The surface this antibody Fv covers is a run of β-strands and adjoining loops on a bacterial VOC family protein, where aromatic and aliphatic side chains lie among charged ones. All structures and binding effects here are computed, and only experiments could confirm them.

Target: MFDNRKRYLKRGDTMLKSTVPYLFFNGQCKDALAFYSKVLNGEIKDTMTYGEANESVADDPNRIIHAQLEVDGNLFMLSDIPKDDDTMLQDRNVYICFRI

Starting antibody: VH: QVQLVQSGAEVKKPGSSVKVSCKASGGTLSDYSVGWVRQAPGQGLEWVGSVIQTLRLRNYARKFQGRVTITADKSSNIAYMELTSLRFEDTAVYYCARLGIFATGGIIIIDDYGMDVWGQGTTVTVSS VL: QSALTQPPSASGSPGQSVTISCTGTYNDVFKYGGASWYQQHAGKVPKLMIFEDSDRASGVPDRFSGSKSGNTASLTVSGLQAEDEADYYCSSSLYGFRNLVFGGGTKLTVL

Co-folded model of the target and the binder:
Amino acid sequence: MFDNRKRYLKRGDTMLKSTVPYLFFNGQCKDALAFYSKVLNGEIKDTMTYGEANESVADDPNRIIHAQLEVDGNLFMLSDIPKDDDTMLQDRNVYICFRI
Amino acid sequence: QVQLVQSGAEVKKPGSSVKVSCKASGGTLSDYSVGWVRQAPGQGLEWVGSVIQTLRLRNYARKFQGRVTITADKSSNIAYMELTSLRFEDTAVYYCARLGIFATGGIIIIDDYGMDVWGQGTTVTVSS
Amino acid sequence: QSALTQPPSASGSPGQSVTISCTGTYNDVFKYGGASWYQQHAGKVPKLMIFEDSDRASGVPDRFSGSKSGNTASLTVSGLQAEDEADYYCSSSLYGFRNLVFGGGTKLTVL
């Protein structure tokens, strides 16, 4: 029986599709997005709040569930964690996404 | 290879709770995310939620908010779904399934969003 | 209502082709997760058939094919066989790979 986790055998010519930094905030994503857009001359894309997504796990429906920033063709993803819990970000608040 | 084995069938009264377990073998939960899907009799598949443990992100479907808790215990290699305040409408088969999304060491790998390995299902019957 | 809409039923004769559609209720529903397709025989667990719009899962015959055009994903079953009679569900992930959603399912009948 085959393990689907061995996807390199099934992908043929498929290569790494993208790499994107993903930044996590504790409620400051909207302000960070505005700040980074201003100082980097970036374009804000695909912004959605937890309220707009109809996801009620967030303490504040205005927290950002997903946003993208494009700077000179470079893409960044940004999000707020849904609840006010700084311990979730103590060790790491930046991830690198590899889509394969 | 990888298998997900779930706990046995449960018969519960309305207002009580159920906790379904999902044990992974042939791999570890540190290498996978686990999602939960249910199916009421004669109905379609319905997403319940998941946790991406490394990111500590809990993704519960809206209809289960406040009643569901999904956890994973890396040391025992078991994932859990607990549903409280049970209603007759919660009668369903509950499945766990492996997601192709990993988060480790500051990296998120998105292989795919398909659920390629499923547990055998746990029948939960809510009756008086 | 689900973010993914499927016809409740489809049918075909042995040897023919049948296409099952899956349409997002809003634009870009497949943007982050692509389309996945599951087959479920009565009383059995679901089985992943297609992921990433068109990639076949291990062991799935090539008569099962997937495609996506705009906001609609399609599963095509060619060379239809009696054992293809099952329920078929499309699925995707929403909001940057956070939550999954299923279509309502399509019962495929082999005549």

Residues are numbered sequentially along each chain. Initially, heavy CDR-H3 pairs like an extra strand with the target's I96, F98 and I100, while the light chain reaches the region around target Y22 and H66. Each round is compared with the baseline, the best design so far.

## Round 1: heavy D111W

Heavy D111W leaves predicted binding about the same. This CDR-H3 aspartate forms a salt bridge with target R7 and rests against I100, whereas tryptophan only grazes target L9 and I100 in a shifted pose. The bridge seems dispensable, perhaps because heavy D112 and D116 also pair with R7 at the start.

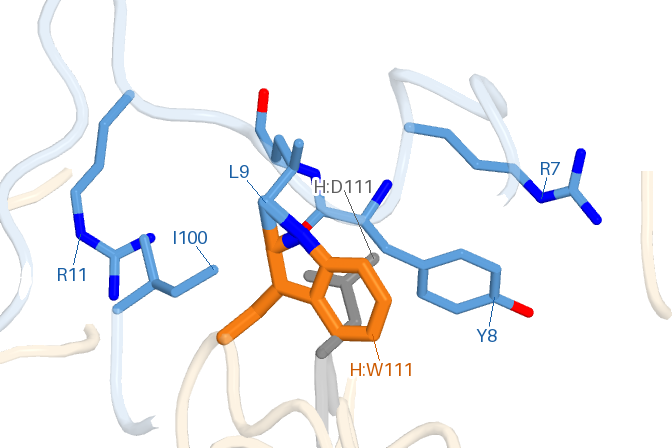
Heavy D111W near target R7, L9 and I100, with the old side chain gray, the new one orange and target residues blue. Throughout, dashed lines are the polar contacts of just the one model drawn; a bond that most other predictions lack is treated as absent in the text.

## Round 2: heavy G106I

With heavy G106I, the modelled interaction holds level. Isoleucine keeps glycine's backbone hydrogen bond to target I96 and adds contact with Y95 as the pose shifts. This CDR-H3 position has room for a branched side chain, but filling it brings no evident benefit.

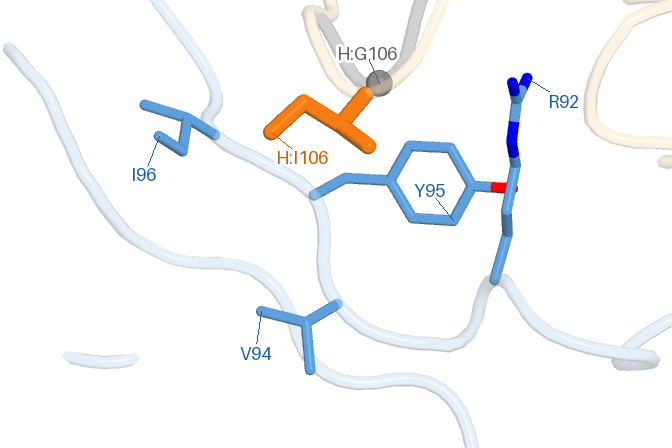
Heavy G106I beside target Y95 and I96.

## Round 3: heavy Y32W and I109H

Together, heavy Y32W and I109H make little predicted difference. In CDR-H1, tryptophan gives up tyrosine's contact with target R5. In CDR-H3, histidine loses isoleucine's packing against target I100 and just brushes F98. The pose moves, and a new hydrogen bond from the heavy G105 backbone to target R92 may offset these losses.

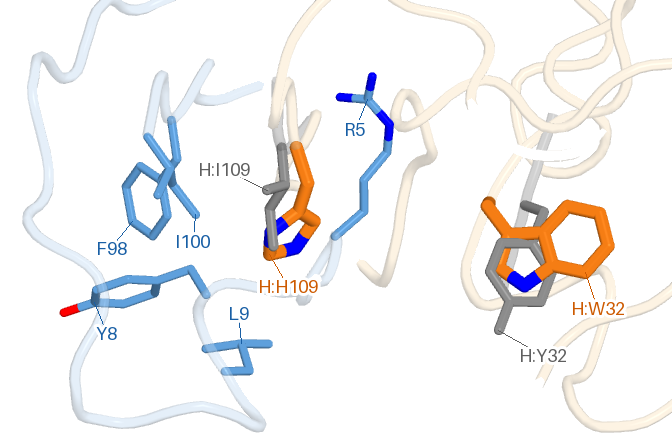
Heavy Y32W and I109H with target R5, F98 and I100.

## Round 4: heavy R98Q

Heavy R98Q gives neither a predicted gain nor a loss. The arginine, at the base of CDR-H3, only skims target D3, N4 and R5, and glutamine skims R5 alone. The pose shifts and heavy I110 meets target R99, but the removed charge appears to matter little.

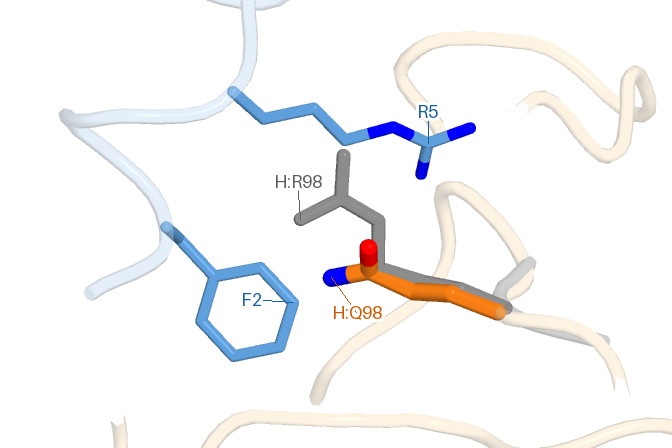
Heavy R98Q near target F2 and R5, with the old binder laid onto the new pose.

## Round 5: light F51W and S58L

Predicted binding is essentially unchanged by light F51W and S58L. The larger framework ring reaches target R7, which phenylalanine does not, while position 58 in CDR-L2 has no stable contact either way. In the altered pose, heavy R58 gains a salt bridge to target E55 and light K31 loses one to target D46, possibly an even exchange.

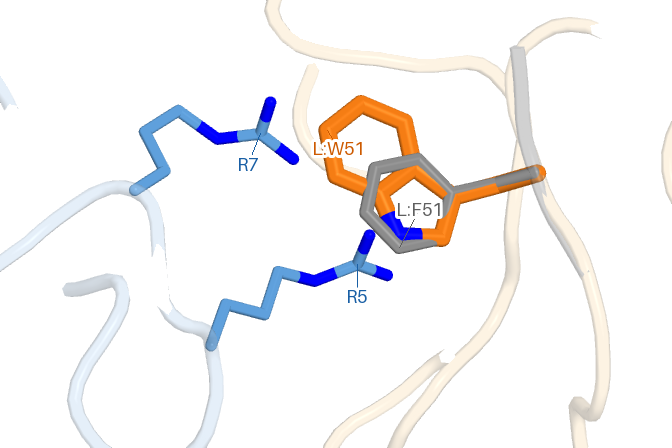
Light F51W near target R5 and R7, with the old binder laid onto the new pose.

## Round 6: heavy G114S

Heavy G114S has no clear effect on the modelled interaction. Glycine and serine both sit at the fringe of target R7, so the added CDR-H3 hydroxyl finds no firm partner. Heavy I110 again settles against target R99 as the pose adjusts.

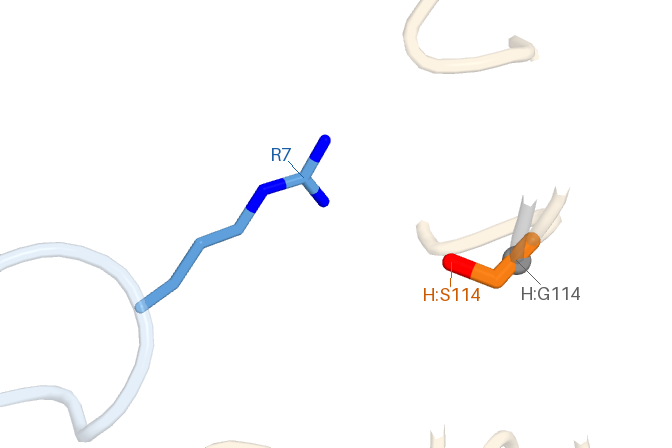
Heavy G114S near target R7, with the old binder laid onto the new pose.

## Round 7: heavy G106R

Heavy G106R is predicted to bind about as well as the baseline. In a shifted pose, arginine preserves the backbone bond to target I96, lies along R92 and Y95, and hydrogen-bonds to the D91 backbone. As with isoleucine, extra contacts need not pay, and restraining a flexible side chain may cost what they provide. The starting design remains the baseline.

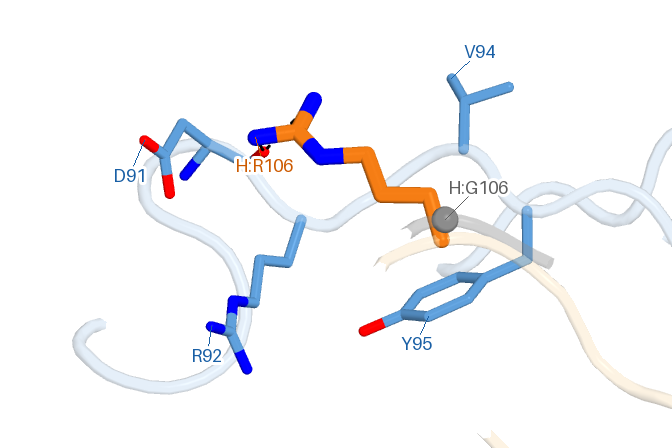
Heavy G106R among target D91, R92 and Y95.

## Round 8: light N99F

Light N99F makes the modelled interaction stronger. The CDR-L3 asparagine hardly reaches target E55, while phenylalanine, with a change in pose, sits against both E55 and I65. A broad nonpolar ring plausibly covers the isoleucine and the carbon stem of the glutamate better than a small amide can. This mutation enters the baseline.

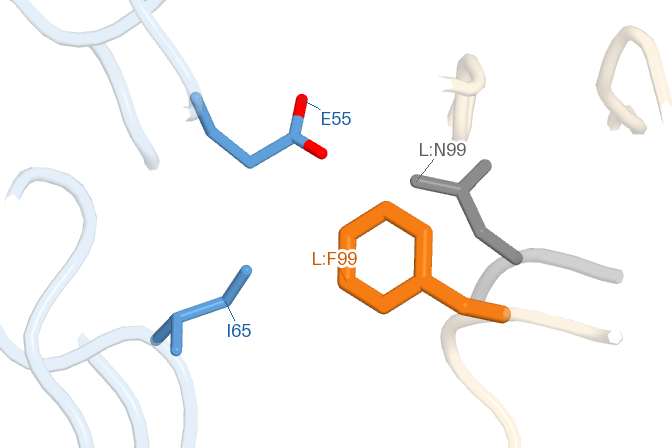
Light N99F against target E55 and I65.

## Round 9: heavy M115K

Heavy M115K brings a predicted gain. Neither methionine nor lysine holds a contact with the target from this CDR-H3 position. Elsewhere, heavy D111 forms a salt bridge with target R11, heavy Y113 leans on that arginine, and light D55 pairs with target K17. The effect is probably indirect, perhaps through the way the loop sits. The baseline now carries both mutations.

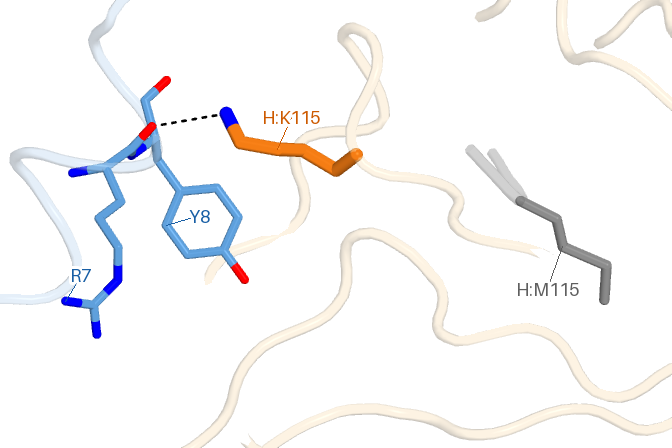
Heavy M115K with target R7 and Y8, the old binder laid onto the new pose.

## Round 10: light G96K

Light G96K is predicted to impair binding. Glycine in CDR-L3 lies lightly against target H66, Q68 and M77. Lysine presses against H66 and M77 but brings its positive charge close to target R99, and the salt bridge from light E52 to target K17 disappears. Repulsion and crowding likely outweigh the new packing, so glycine stays.

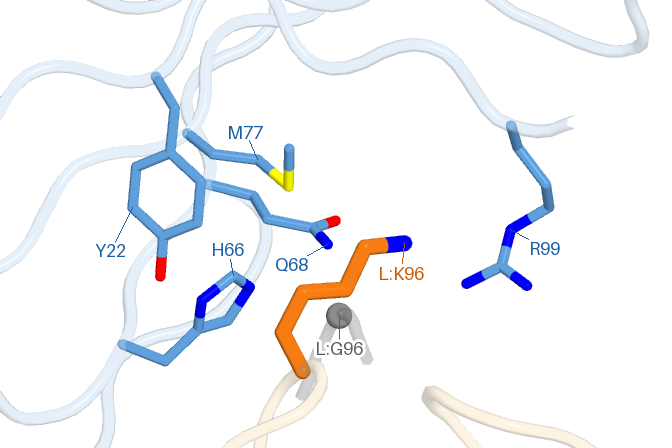
Light G96K among target H66, Q68, M77 and R99.

## Round 11: heavy R56L and I110R

Combining heavy R56L with I110R produces a large predicted loss. Leucine in CDR-H2 makes fuller contact with target M88 than arginine does. At 110, arginine retains the backbone bonds to target F98 and I100 but loses the baseline isoleucine's packing against R99. Heavy D111 and Y113 also release target R11. A positive charge near R99 is a plausible cause, though the two mutations cannot be separated. Neither is kept.

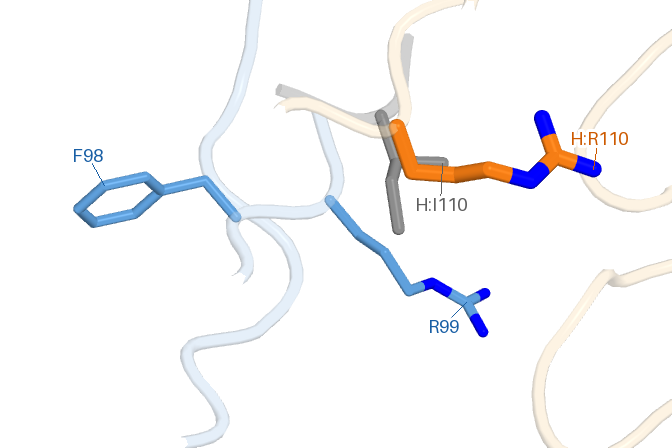
Heavy I110R beside target F98 and R99.

## Round 12: light D55P

With light D55P, the antibody is predicted to bind more weakly. The CDR-L2 aspartate forms a salt bridge with target K17, whereas proline has no charge and no lasting contact. Losing that pair is the simplest explanation, although proline may also constrain the loop, and heavy Y113 leaves target R11. Aspartate stays.

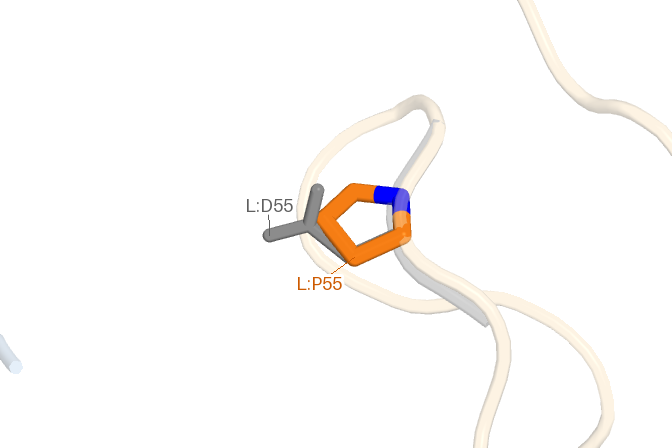
Light D55P, with the old binder laid onto the new pose and no target residue close enough to draw.

## Round 13: heavy I110Y

The modelled interaction gets weaker with heavy I110Y. Tyrosine still touches target R99 and adds C97, but of isoleucine's backbone bonds to F98 and I100, only the first survives. The heavy chain's contacts with target R11 vanish, as does that of light F97 with target Y22. The ring may be too bulky for the strand pairing, and the baseline keeps isoleucine.

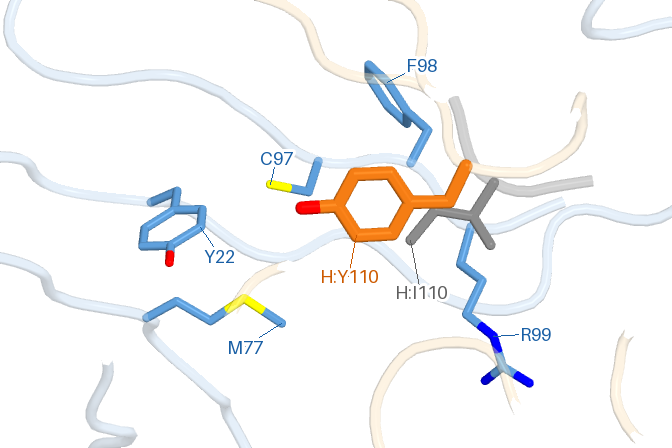
Heavy I110Y among target Y22, C97, F98 and R99.

## Round 14: heavy I107V

Heavy I107V is predicted to be neutral. Valine lies against target F98 just as isoleucine does, and heavy L57 picks up target F24. Both side chains are β-branched and suit a strand, so one carbon fewer seems tolerable. The baseline is unchanged.

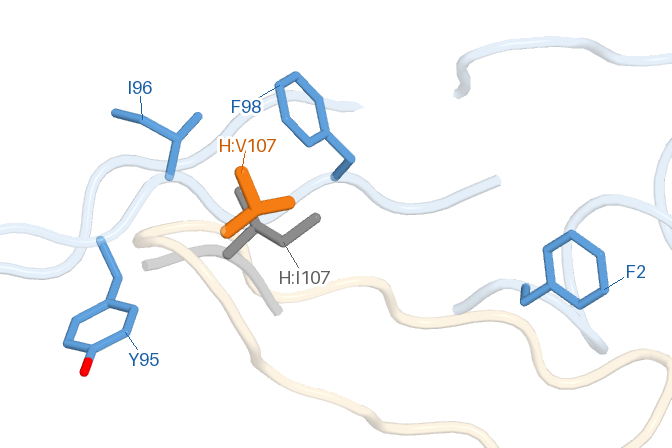
Heavy I107V beside target F98.

## Round 15: heavy I52F and G106A

Heavy I52F and G106A together are predicted to improve binding. Position 52 in CDR-H2 makes no sustained target contact before or after, and alanine keeps glycine's backbone bond to target I96. Heavy Q65 gains contact with target E55, while heavy Y113 loses target R11. These contacts do not readily explain the gain, and neither mutation can be credited alone. Both are kept.

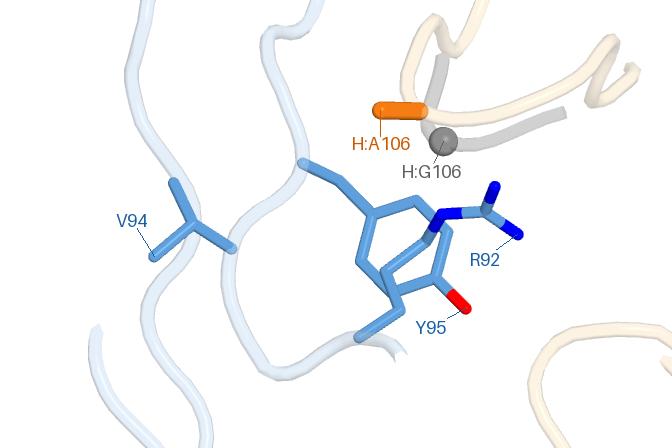
Heavy G106A near target R92, V94 and Y95.

## The resulting design

The best design carries light N99F with heavy M115K, I52F and G106A. It is predicted to bind far more tightly than the start, with moderate confidence in the modelled interface.

Final antibody: VH: QVQLVQSGAEVKKPGSSVKVSCKASGGTLSDYSVGWVRQAPGQGLEWVGSVFQTLRLRNYARKFQGRVTITADKSSNIAYMELTSLRFEDTAVYYCARLGIFATGAIIIIDDYGKDVWGQGTTVTVSS VL: QSALTQPPSASGSPGQSVTISCTGTYNDVFKYGGASWYQQHAGKVPKLMIFEDSDRASGVPDRFSGSKSGNTASLTVSGLQAEDEADYYCSSSLYGFRFLVFGGGTKLTVL

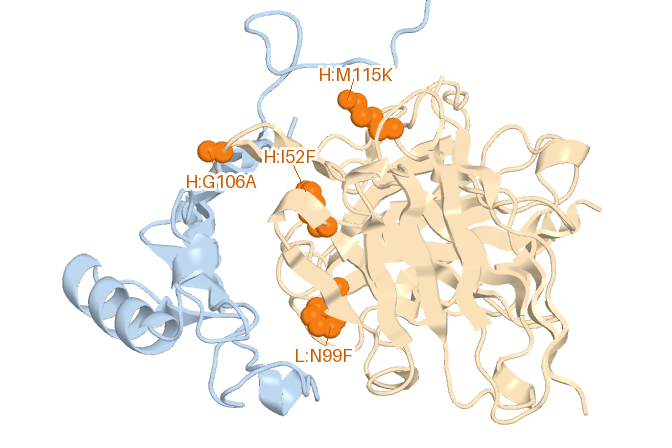
The whole final complex, with the target pale blue, the binder pale orange and side chains that differ from the start as orange spheres.

## What this target wants

The predictions favor an intact strand pairing between heavy 106, 108 and 110 and target I96, F98 and I100, lined with aliphatic side chains. Isoleucine suits heavy 110, and either isoleucine or valine serves at 107. Larger residues at 106 are tolerated without benefit, while alanine there is favored in combination with heavy F52. Lysine at heavy 115 appears to help indirectly.

On the light chain, the models favor acidic residues at 52 and 55 facing target K17 and R99, glycine at 96, and an aromatic CDR-L3. In the final model, light Y95 and F99 both cover target M48, the latter having moved from E55 and I65, and light F97 meets target Y22. The predictions argue against new positive charge near target R99, a bulky ring at heavy 110, and replacing the light 55 aspartate with proline.